The target is a DUF6894 domain-containing protein from Microvirga, and the sequence used here may be just one domain of it. The site, approached by a nanobody (VHH), spans a helical surface and the strands and loops beside it, mixing nonpolar patches with acidic side chains.

Target sequence: MRRFYFDVLDGDSFTRDDEGLELEDLNAAEAMAVGAAAEIGQYNLPKRLSPEICVRVRDEQGEPVLSVAVAMTVRRKTCADA

Starting nanobody: EVQLLESGGGEVQPGGSLRLSCAASGFTSPVDMDSWYRQAPGKQREWVSIIFRSGDTYYAESVKGRFTISRDNAKNTLYLQMSSLRAEDTAVYYCARTEFTLLPDGSWSISYYWGQGTLVTVKP

Co-folded model of the target and the binder:
């Protein structure tokens, strides 16, 4: 078991995870980060307050080990984009 | 008052089955995920499974194929269906909830909540 920390960057807002969560390995931490980013994004991206949600994962030594970013883009149909 | 309450623990024979439940109350966050952990006597607590609001699930290697995590959002209840139980599955099982809450100032808060545990004993 390893402990991982899930920091959240939402526009200019940064939240440091000081508690963390014990998980089996990096694959489990990735699944957690993907799930968290997707849920935060689903909730907050449609409000158009921030273009991107990023979950950054740190290990027990404080080293970054992965990050997951989710963004929403709206494109209206136009003739000029051919 | 935020509360998680496990139930369904007990004694079972090897190869048997149990279903654990975790009733949740006092939670209001739209961004959450639920987990099961266990702690055997004299060992550190270990992760067992996680379920996301999307319905996606993940399991520790030691329980894959034998345990199924599920969640009933209408009842605000987390489940762990355990089958093919072994002596090494004997432990206190804890449910946990992770919540991400958007604060009025636009920042996020991350909260981890734990239940009190329910004992599962697999007889030799």
């Amino acid at each position: 078991m390893r402990r991982f920390y899930f920091d959240v960057l939402d526009g200019d807002s940064f939240t440091r995870d000081d508690e963390g969560l014990e998980l089996e390995d990096l694959n489990a931490a990735e699944a957690m980060a993907v799930g968290a980013a997707a849920e935060i994004g689903q909730y907050n991206l449609p409000k158009r307050l921030s273009p991107e949600i990023c979950v950054r994962v740190r290990d027990e030594q404080g080293e970054p080990v992965l990050s997951v970013a989710v963004a929403m883009t709206v494109r209206r149909k136009t003739c000029a984009d051919a | 008052e935020v509360q998680l309450l496990e139930s369904g623990g007990g004694e079972v024979q090897p190869g048997g089955s149990l279903r654990l439940s975790c009733a949740a109350s006092g939670f209001t966050s739209p961004v959450d995920m639920d987990s099961w952990y266990r702690q055997a006597p004299g060992k550190q607590r270990e992760w067992v499974s996680i379920i996301f609001r999307s319905g996606d699930t993940y399991y520790a290697e030691s329980v894959k194929g034998r345990f199924t995590i599920s969640r009933d959002n209408a009842k605000n209840t987390l489940y762990l269906q355990m089958s093919s139980l072994r002596a090494e599955d004997t432990a206190v099982y804890y449910c946990a909830r992770t919540e991400f809450t958007l604060l009025p100032d636009g920042s996020w808060s991350i909260s981890y909540y734990w239940g009190q545990g329910t004992l599962v004993t697999v007889k030799p």

All structures and outcomes here are computed, and only experiments could confirm them. Residues are numbered sequentially along each chain, not by an antibody scheme. Every substitution is in the binder, and each round is compared with the baseline, the best design so far.

What happens when Tyr58 goes to Trp, Phe100 to Tyr, Ser107 to Lys and Tyr112 to Leu? In CDR2, Tyr58 rests on target Ala31. In CDR3, Phe100 lies against target Val8, Ala36 and Ile40, Ser107 grazes target Ser13 and Thr15, and Tyr112 hydrogen-bonds to target Asp17 while covering Glu19, Gly20 and Leu21.

The variant ranks far worse, and no reliable binding position emerges. Leucine cannot make the bond to target Asp17, and a hydroxyl at position 100 may suit its nonpolar surroundings poorly, but neither effect is isolated.

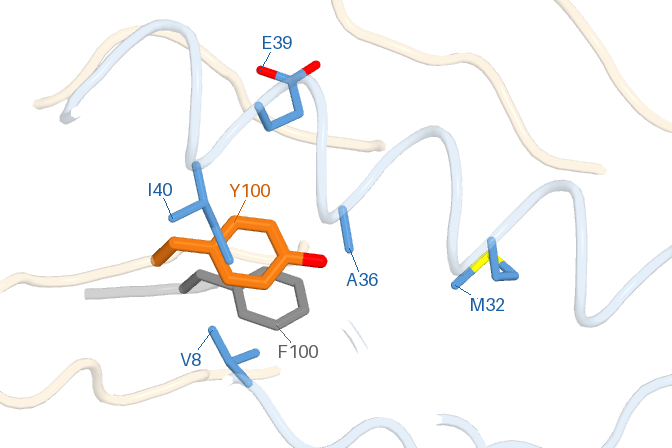
Phe100 to Tyr, with the old side chain gray, the new one orange, and target Val8, Met32, Ala36, Glu39 and Ile40 blue. Each close-up shows one of several predicted models, with close polar atoms joined by dashes; the description keeps to bonds found in a majority of the models.

How does Phe100 to Glu fare alone, replacing the ring that meets target Val8, Ala36 and Ile40?

It scores far below the baseline, and the complex cannot be modelled with confidence. The likely reason is that a carboxylate gives up favorable contact with water to enter this hydrophobic patch, while the ring's packing is lost.

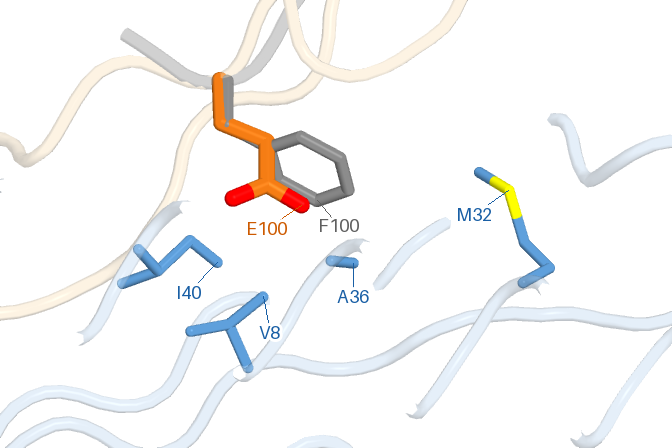
Phe100 to Glu, laid onto the earlier design's pose, with target Val8, Met32, Ala36 and Ile40.

What follows from Phe52 to Tyr, Ser54 to His, Phe100 to Leu and Ile110 to Gly? In CDR2, Phe52 contacts target Met32 and Gly35, and Ser54 brushes target Glu39. In CDR3, Phe100 occupies its hydrophobic patch and Ile110 lies on target Thr15 and Asp17.

The set is predicted to be very harmful, leaving the binder's placement uncertain. Glycine removes a side chain and leucine is smaller than phenylalanine, so lost CDR3 packing is plausible, though the CDR2 changes may contribute.

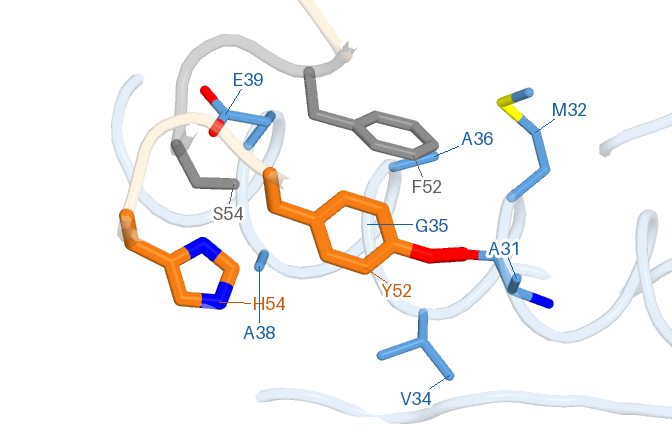
Phe52 to Tyr and Ser54 to His, near target residues including Met32, Gly35 and Glu39.

Where does a design with Pro30 to Ile, Tyr58 to Glu, Thr98 to Ile and Ser107 to Gly rank? Pro30 in CDR1 sits against target Tyr43, and Tyr58 against target Ala31. Thr98 in CDR3 only just reaches target Leu21 and Met32, and Ser107 skims target Ser13 and Thr15.

It ranks worse. Ile98 now packs against target Leu21 and Met32 and the other new residues keep the old partners, but binder Val31 loses target Tyr43. That loss, or added negative charge facing an acidic target, may outweigh the new packing.

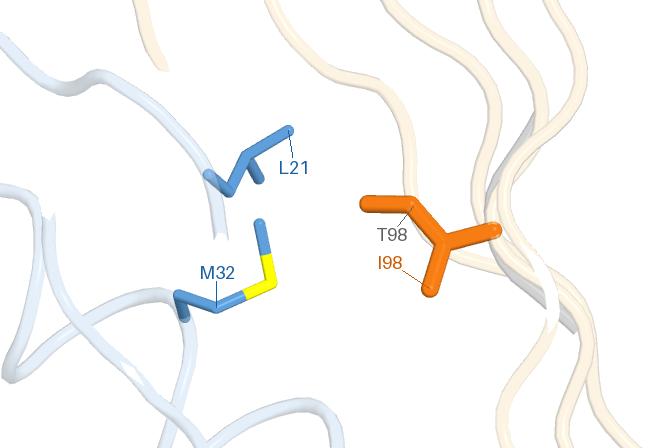
Thr98 to Ile beside target Leu21 and Met32.

What is the effect of Val31 to Ile, Asp32 to Gly, Arg53 to Lys and Tyr58 to Asp? In CDR1, Val31 contacts target Glu39, Ile40 and Tyr43, and Asp32 grazes target Glu39. In CDR2, Arg53 bonds to that glutamate through its backbone, and Tyr58 meets target Ala31.

The modelled interaction gets weaker. The substituted positions keep their contacts, but others shift. Binder Tyr37 loses its hydrogen bond to the target Glu22 backbone, and binder Trp47 and Phe52 lose target Glu24 and Met32, respectively. New contacts with target Met1, Leu23 and Gly35 apparently do not compensate.

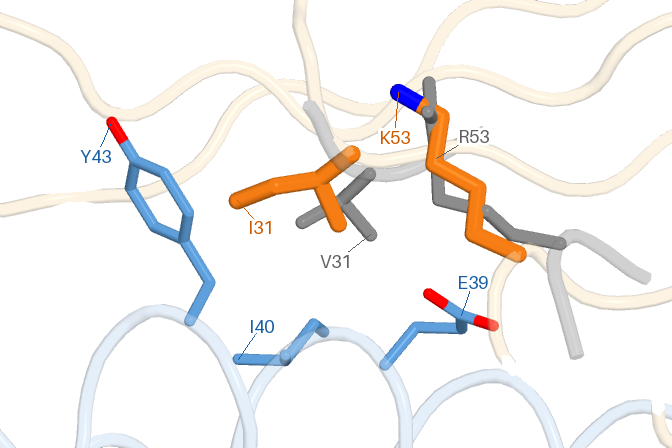
Val31 to Ile and Arg53 to Lys, with target Glu39, Ile40 and Tyr43.

How does Gly106 to Asn fare, at a CDR3 position that lightly touches target Ser13?

This single substitution is predicted to be helpful and enters the baseline. Asn106 brushes target Leu49 as well as Ser13. So faint a contact explains little, though replacing a flexible glycine might steady the loop.

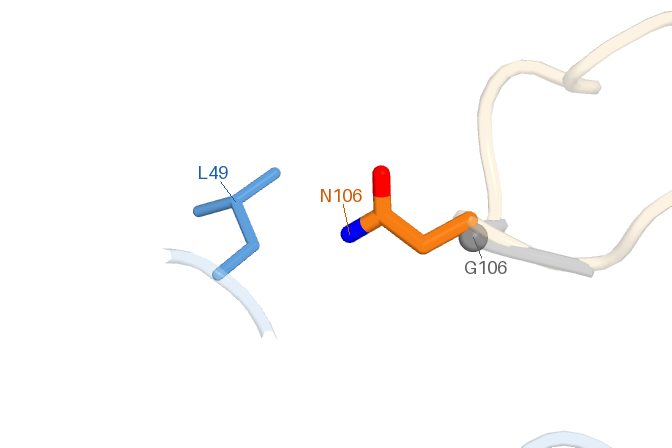
Gly106 to Asn near target Leu49.

What comes of Asp32 to His, Ile50 to Val, Tyr58 to Leu and Tyr112 to Ile? In this baseline, Asp32 makes a backbone hydrogen bond to target Glu39 despite their like charges. Ile50 in CDR2 grazes target Met32, Tyr58 meets target Ala31, and Tyr112 bonds to target Asp17 and covers the adjoining loop.

The design falls far below the baseline, with no dependable pose. As in the first round, an aliphatic residue replaces Tyr112, so the missing ring and hydroxyl are suspects, although the other substitutions cloud the picture.

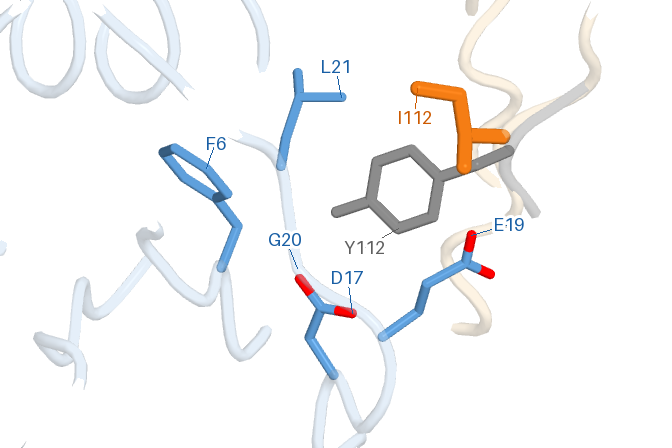
Tyr112 to Ile, laid onto the earlier design's pose, with target Phe6, Asp17, Glu19, Gly20 and Leu21.

How do Phe52 to Gln, Thr98 to Ile, Phe100 to Tyr and Asn106 to His do together? Binder Phe52, Thr98 and Phe100 all contact target Met32 at this stage, Phe100 alongside its usual patch, while Asn106 skims target Ser13 and Leu49.

Together they rank worse. Gln52 bonds to the target Ala31 backbone, Ile98 adds target Leu21, and His106 settles on target Leu49. However, neither Gln52 nor Tyr100 keeps target Met32, which suggests that nonpolar cover of this methionine matters. Tyr100 does retain the rest of its patch, so it need not disrupt the pose.

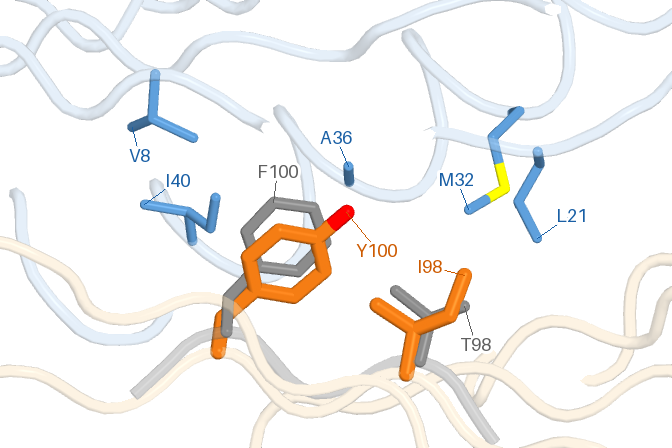
Phe100 to Tyr and Thr98 to Ile, with target Val8, Leu21, Met32, Ala36 and Ile40.

What does Pro30 to Phe do by itself, where the proline leans on target Tyr43?

It weakens the modelled interaction. Phe30 still meets target Tyr43, and binder Leu102 joins it there, so the contacts do not explain the result. Proline's rigid backbone may help to shape CDR1.

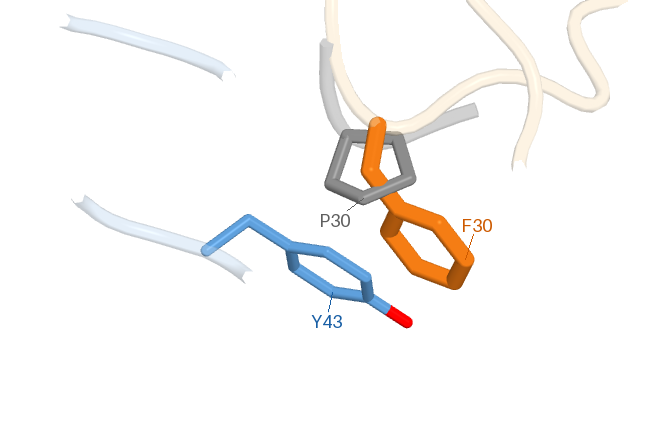
Pro30 to Phe next to target Tyr43.

What happens with Asp32 to Ser, Ile50 to Pro, Trp108 to Phe and Tyr112 to Asn? Trp108 in CDR3 spans target Val8, Asp10, Ile40, Tyr43 and Asn44, hydrogen-bonding to that aspartate and, through its backbone, to target Thr15. Asp32 bonds to target Glu39, Ile50 brushes target Met32, and Tyr112 bonds to target Asp17.

The predicted harm is large, and no trustworthy complex results. Phenylalanine lacks tryptophan's breadth and its NH donor, asparagine cannot cover what tyrosine does, and proline may distort the backbone. Any of these could contribute.

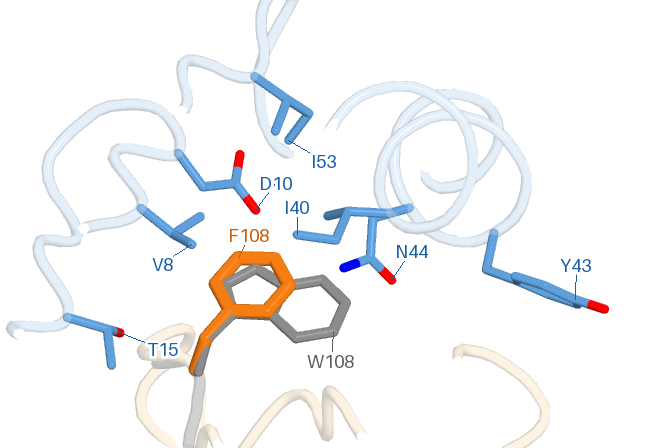
Trp108 to Phe among target residues including Val8, Asp10, Ile40, Tyr43 and Asn44.

How does the design respond to Asp32 to Thr, Arg53 to Met, Tyr58 to Pro and Tyr112 to Phe? The backbones of Asp32 and Arg53 both bond to target Glu39, Tyr58 rests on target Ala31, and Tyr112 bonds to target Asp17.

It ranks far worse, and its binding position is unresolved. Phe112 keeps the ring but lacks the hydroxyl, which may point to the value of that hydrogen bond. Proline at position 58 could equally be disturbing the fold.

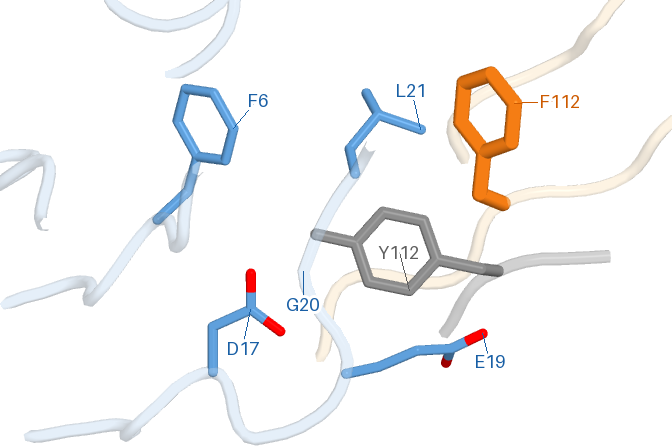
Tyr112 to Phe with target Phe6, Asp17, Glu19, Gly20 and Leu21.

Where do Pro30 to Ile, Val31 to Ile, Asp56 to Asn and Thr98 to Phe leave the design? Pro30 touches target Tyr43, Val31 touches target Glu39, Ile40 and Tyr43, and Thr98 touches target Met32. Asp56 in CDR2 has no lasting partner.

They leave it scoring far below the baseline. Both isoleucines keep the old contacts, Phe98 adds target Phe6, and binder Ile50 closes on target Met32. Yet binder Asp32 and Arg53 lose their backbone bonds to target Glu39, perhaps because the extra bulk displaces the loops.

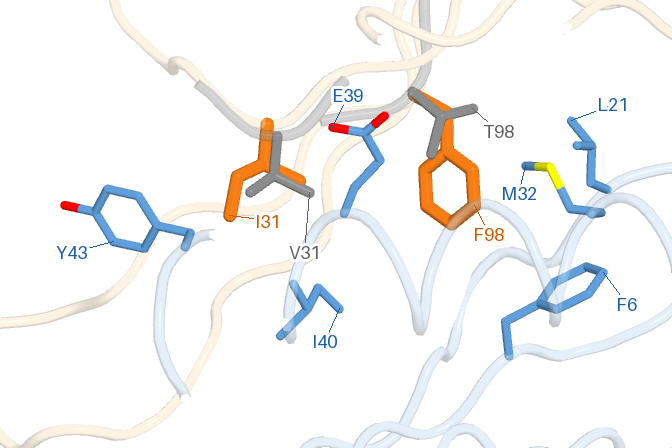
Val31 to Ile and Thr98 to Phe, with target Phe6, Leu21, Met32, Glu39, Ile40 and Tyr43.

What results from Val31 to Ile, Asp32 to Ser, Thr98 to Ile and Asn106 to Gly? Val31 lies on target Glu39, Ile40 and Tyr43, Asp32 bonds to target Glu39, Thr98 meets target Met32, and Asn106 grazes target Ser13 and Leu49.

The combination is predicted to be harmful. Ile31 keeps its partners, Ser32 loses steady contact, Ile98 trades target Met32 for Leu21, and Gly106 skims target Asp10 and Ser13. Binder Trp108 gains packing with target Thr15 but loses target Tyr43. Undoing the helpful Asn106 probably accounts for some of the decline.

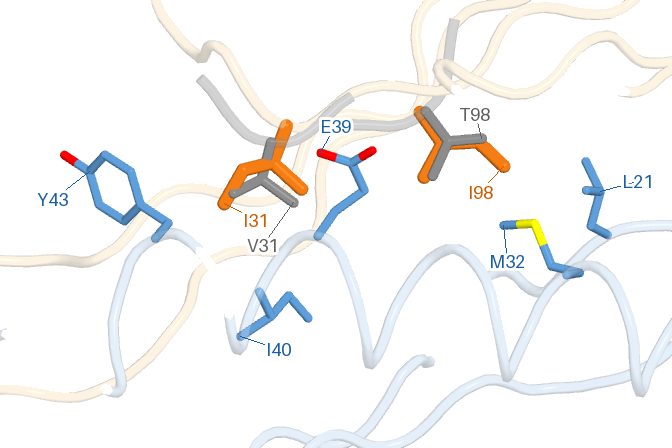
Val31 to Ile and Thr98 to Ile, with target Leu21, Met32, Glu39, Ile40 and Tyr43.

How do Arg53 to Gln, Tyr58 to His, Thr98 to Ile and Ser107 to Thr compare with the baseline? Arg53 bonds to and lies against target Glu39, Tyr58 meets target Ala31, Thr98 meets target Met32, and Ser107 brushes target Ser13 and Thr15.

The variant scores above it, and all four substitutions carry forward. Only Ile98 changes partners, moving to target Leu21, a reasonable match for a nonpolar side chain. Since Ile98 also appears in designs that rank worse, it cannot take the credit alone. Gln53 keeps the bond to target Glu39, which uses the binder's backbone and so needs no positive charge.

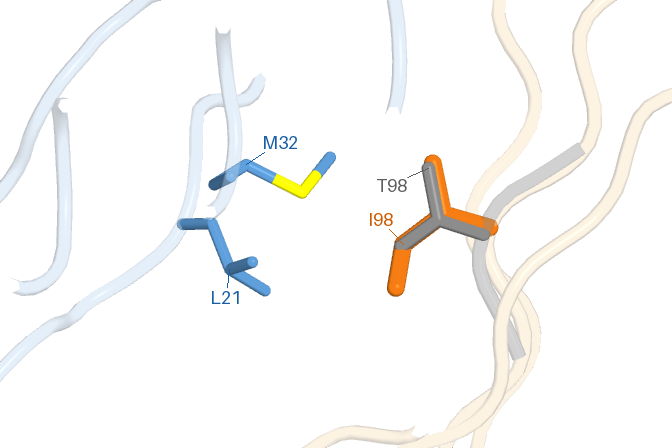
Thr98 to Ile with target Leu21 and Met32.

What is the effect of Val31 to Ile, Ile98 to Leu, Phe100 to Ser and Thr107 to Arg? Val31 contacts target Glu39, Ile40 and Tyr43, Ile98 contacts target Leu21, Phe100 sits among target Val8, Met32, Ala36 and Ile40, and Thr107 grazes target Ser13 and Thr15.

The modelled interaction gets much weaker, and the binder cannot be placed reliably. Small, polar serine probably leaves the hydrophobic patch unfilled, consistent with the result for glutamate at position 100.

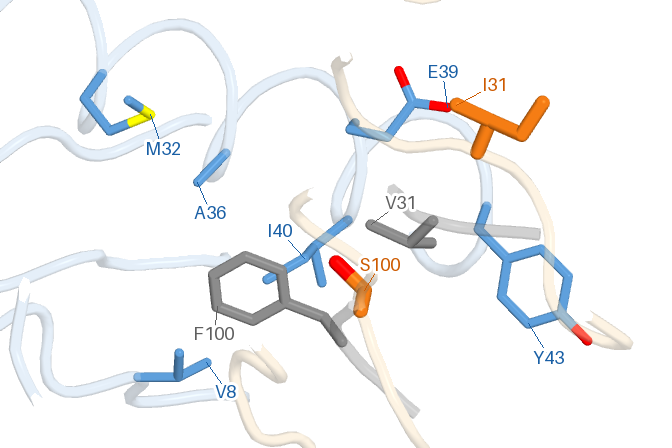
Phe100 to Ser and Val31 to Ile, with target Val8, Met32, Ala36, Glu39, Ile40 and Tyr43.

What follows from Met33 to Pro, Asp34 to Met, Thr57 to Ala and Pro104 to Asp? Met33 in CDR1 lies against target Met32 and Ala36, whereas its neighbor Asp34, Thr57 in CDR2 and Pro104 in CDR3 make no persistent contact.

The design ranks better and becomes the baseline. Pro33 keeps only target Met32, and the other new residues still lack steady partners. Elsewhere, binder Ser54 gains a backbone bond to target Glu39, and binder Asp105 gains one to target Asn44 while resting on target Leu49. Binder Val31 loses target Tyr43, and binder Asp32 loses its bond to target Glu39. The benefit may be indirect, through reshaped loops, with no single substitution shown to be responsible.

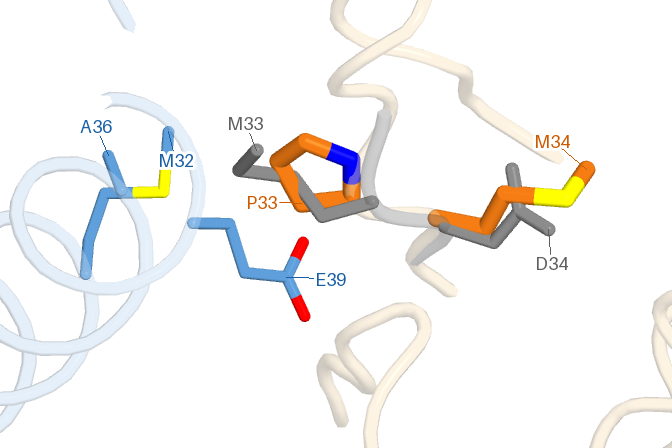
Met33 to Pro and Asp34 to Met, with target Met32, Ala36 and Glu39.

This design is the best overall and ranks far better than the start. It carries Met33 to Pro, Asp34 to Met, Arg53 to Gln, Thr57 to Ala, Tyr58 to His, Thr98 to Ile, Pro104 to Asp, Gly106 to Asn and Ser107 to Thr. In its confidently predicted interface, binder Asn106 hydrogen-bonds to target Asp10 and Ser13, and binder Thr107 to target Ser13.

Final nanobody: EVQLLESGGGEVQPGGSLRLSCAASGFTSPVDPMSWYRQAPGKQREWVSIIFQSGDAHYAESVKGRFTISRDNAKNTLYLQMSSLRAEDTAVYYCARIEFTLLDDNTWSISYYWGQGTLVTVKP

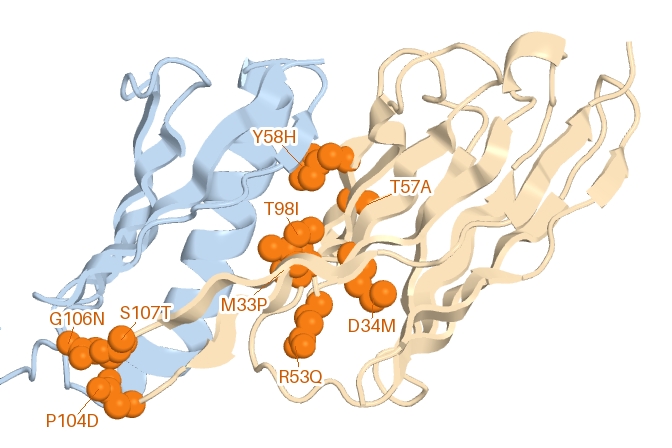
The whole final complex, with the target pale blue, the binder pale orange and side chains that differ from the start as orange spheres.

For this target, the predictions favor a binder with aromatic anchors in CDR3: Phe100 on target Val8, Met32, Ala36 and Ile40, Trp108 bonding to target Asp10, and Tyr112 bonding to target Asp17. The evidence is firmest for Phe100, since the other two change only in combination. Around them, the favored design has nonpolar Phe52 and Ile98 against target Met32, Ile110 on target Thr15 and Asp17, Pro30 on target Tyr43, and polar Asn106 near target Ser13. Its CDR2 backbone bonds to target Glu39, while framework Tyr37 and Trp47, never varied, cover target Leu21 through Glu24.

The predictions disfavor glutamate at binder position 100 and phenylalanine at 30. Less directly, they argue against other polar residues at 100, smaller side chains at 108, 110 or 112, acidic residues at 58, and added bulk that gains packing at the expense of backbone hydrogen bonds.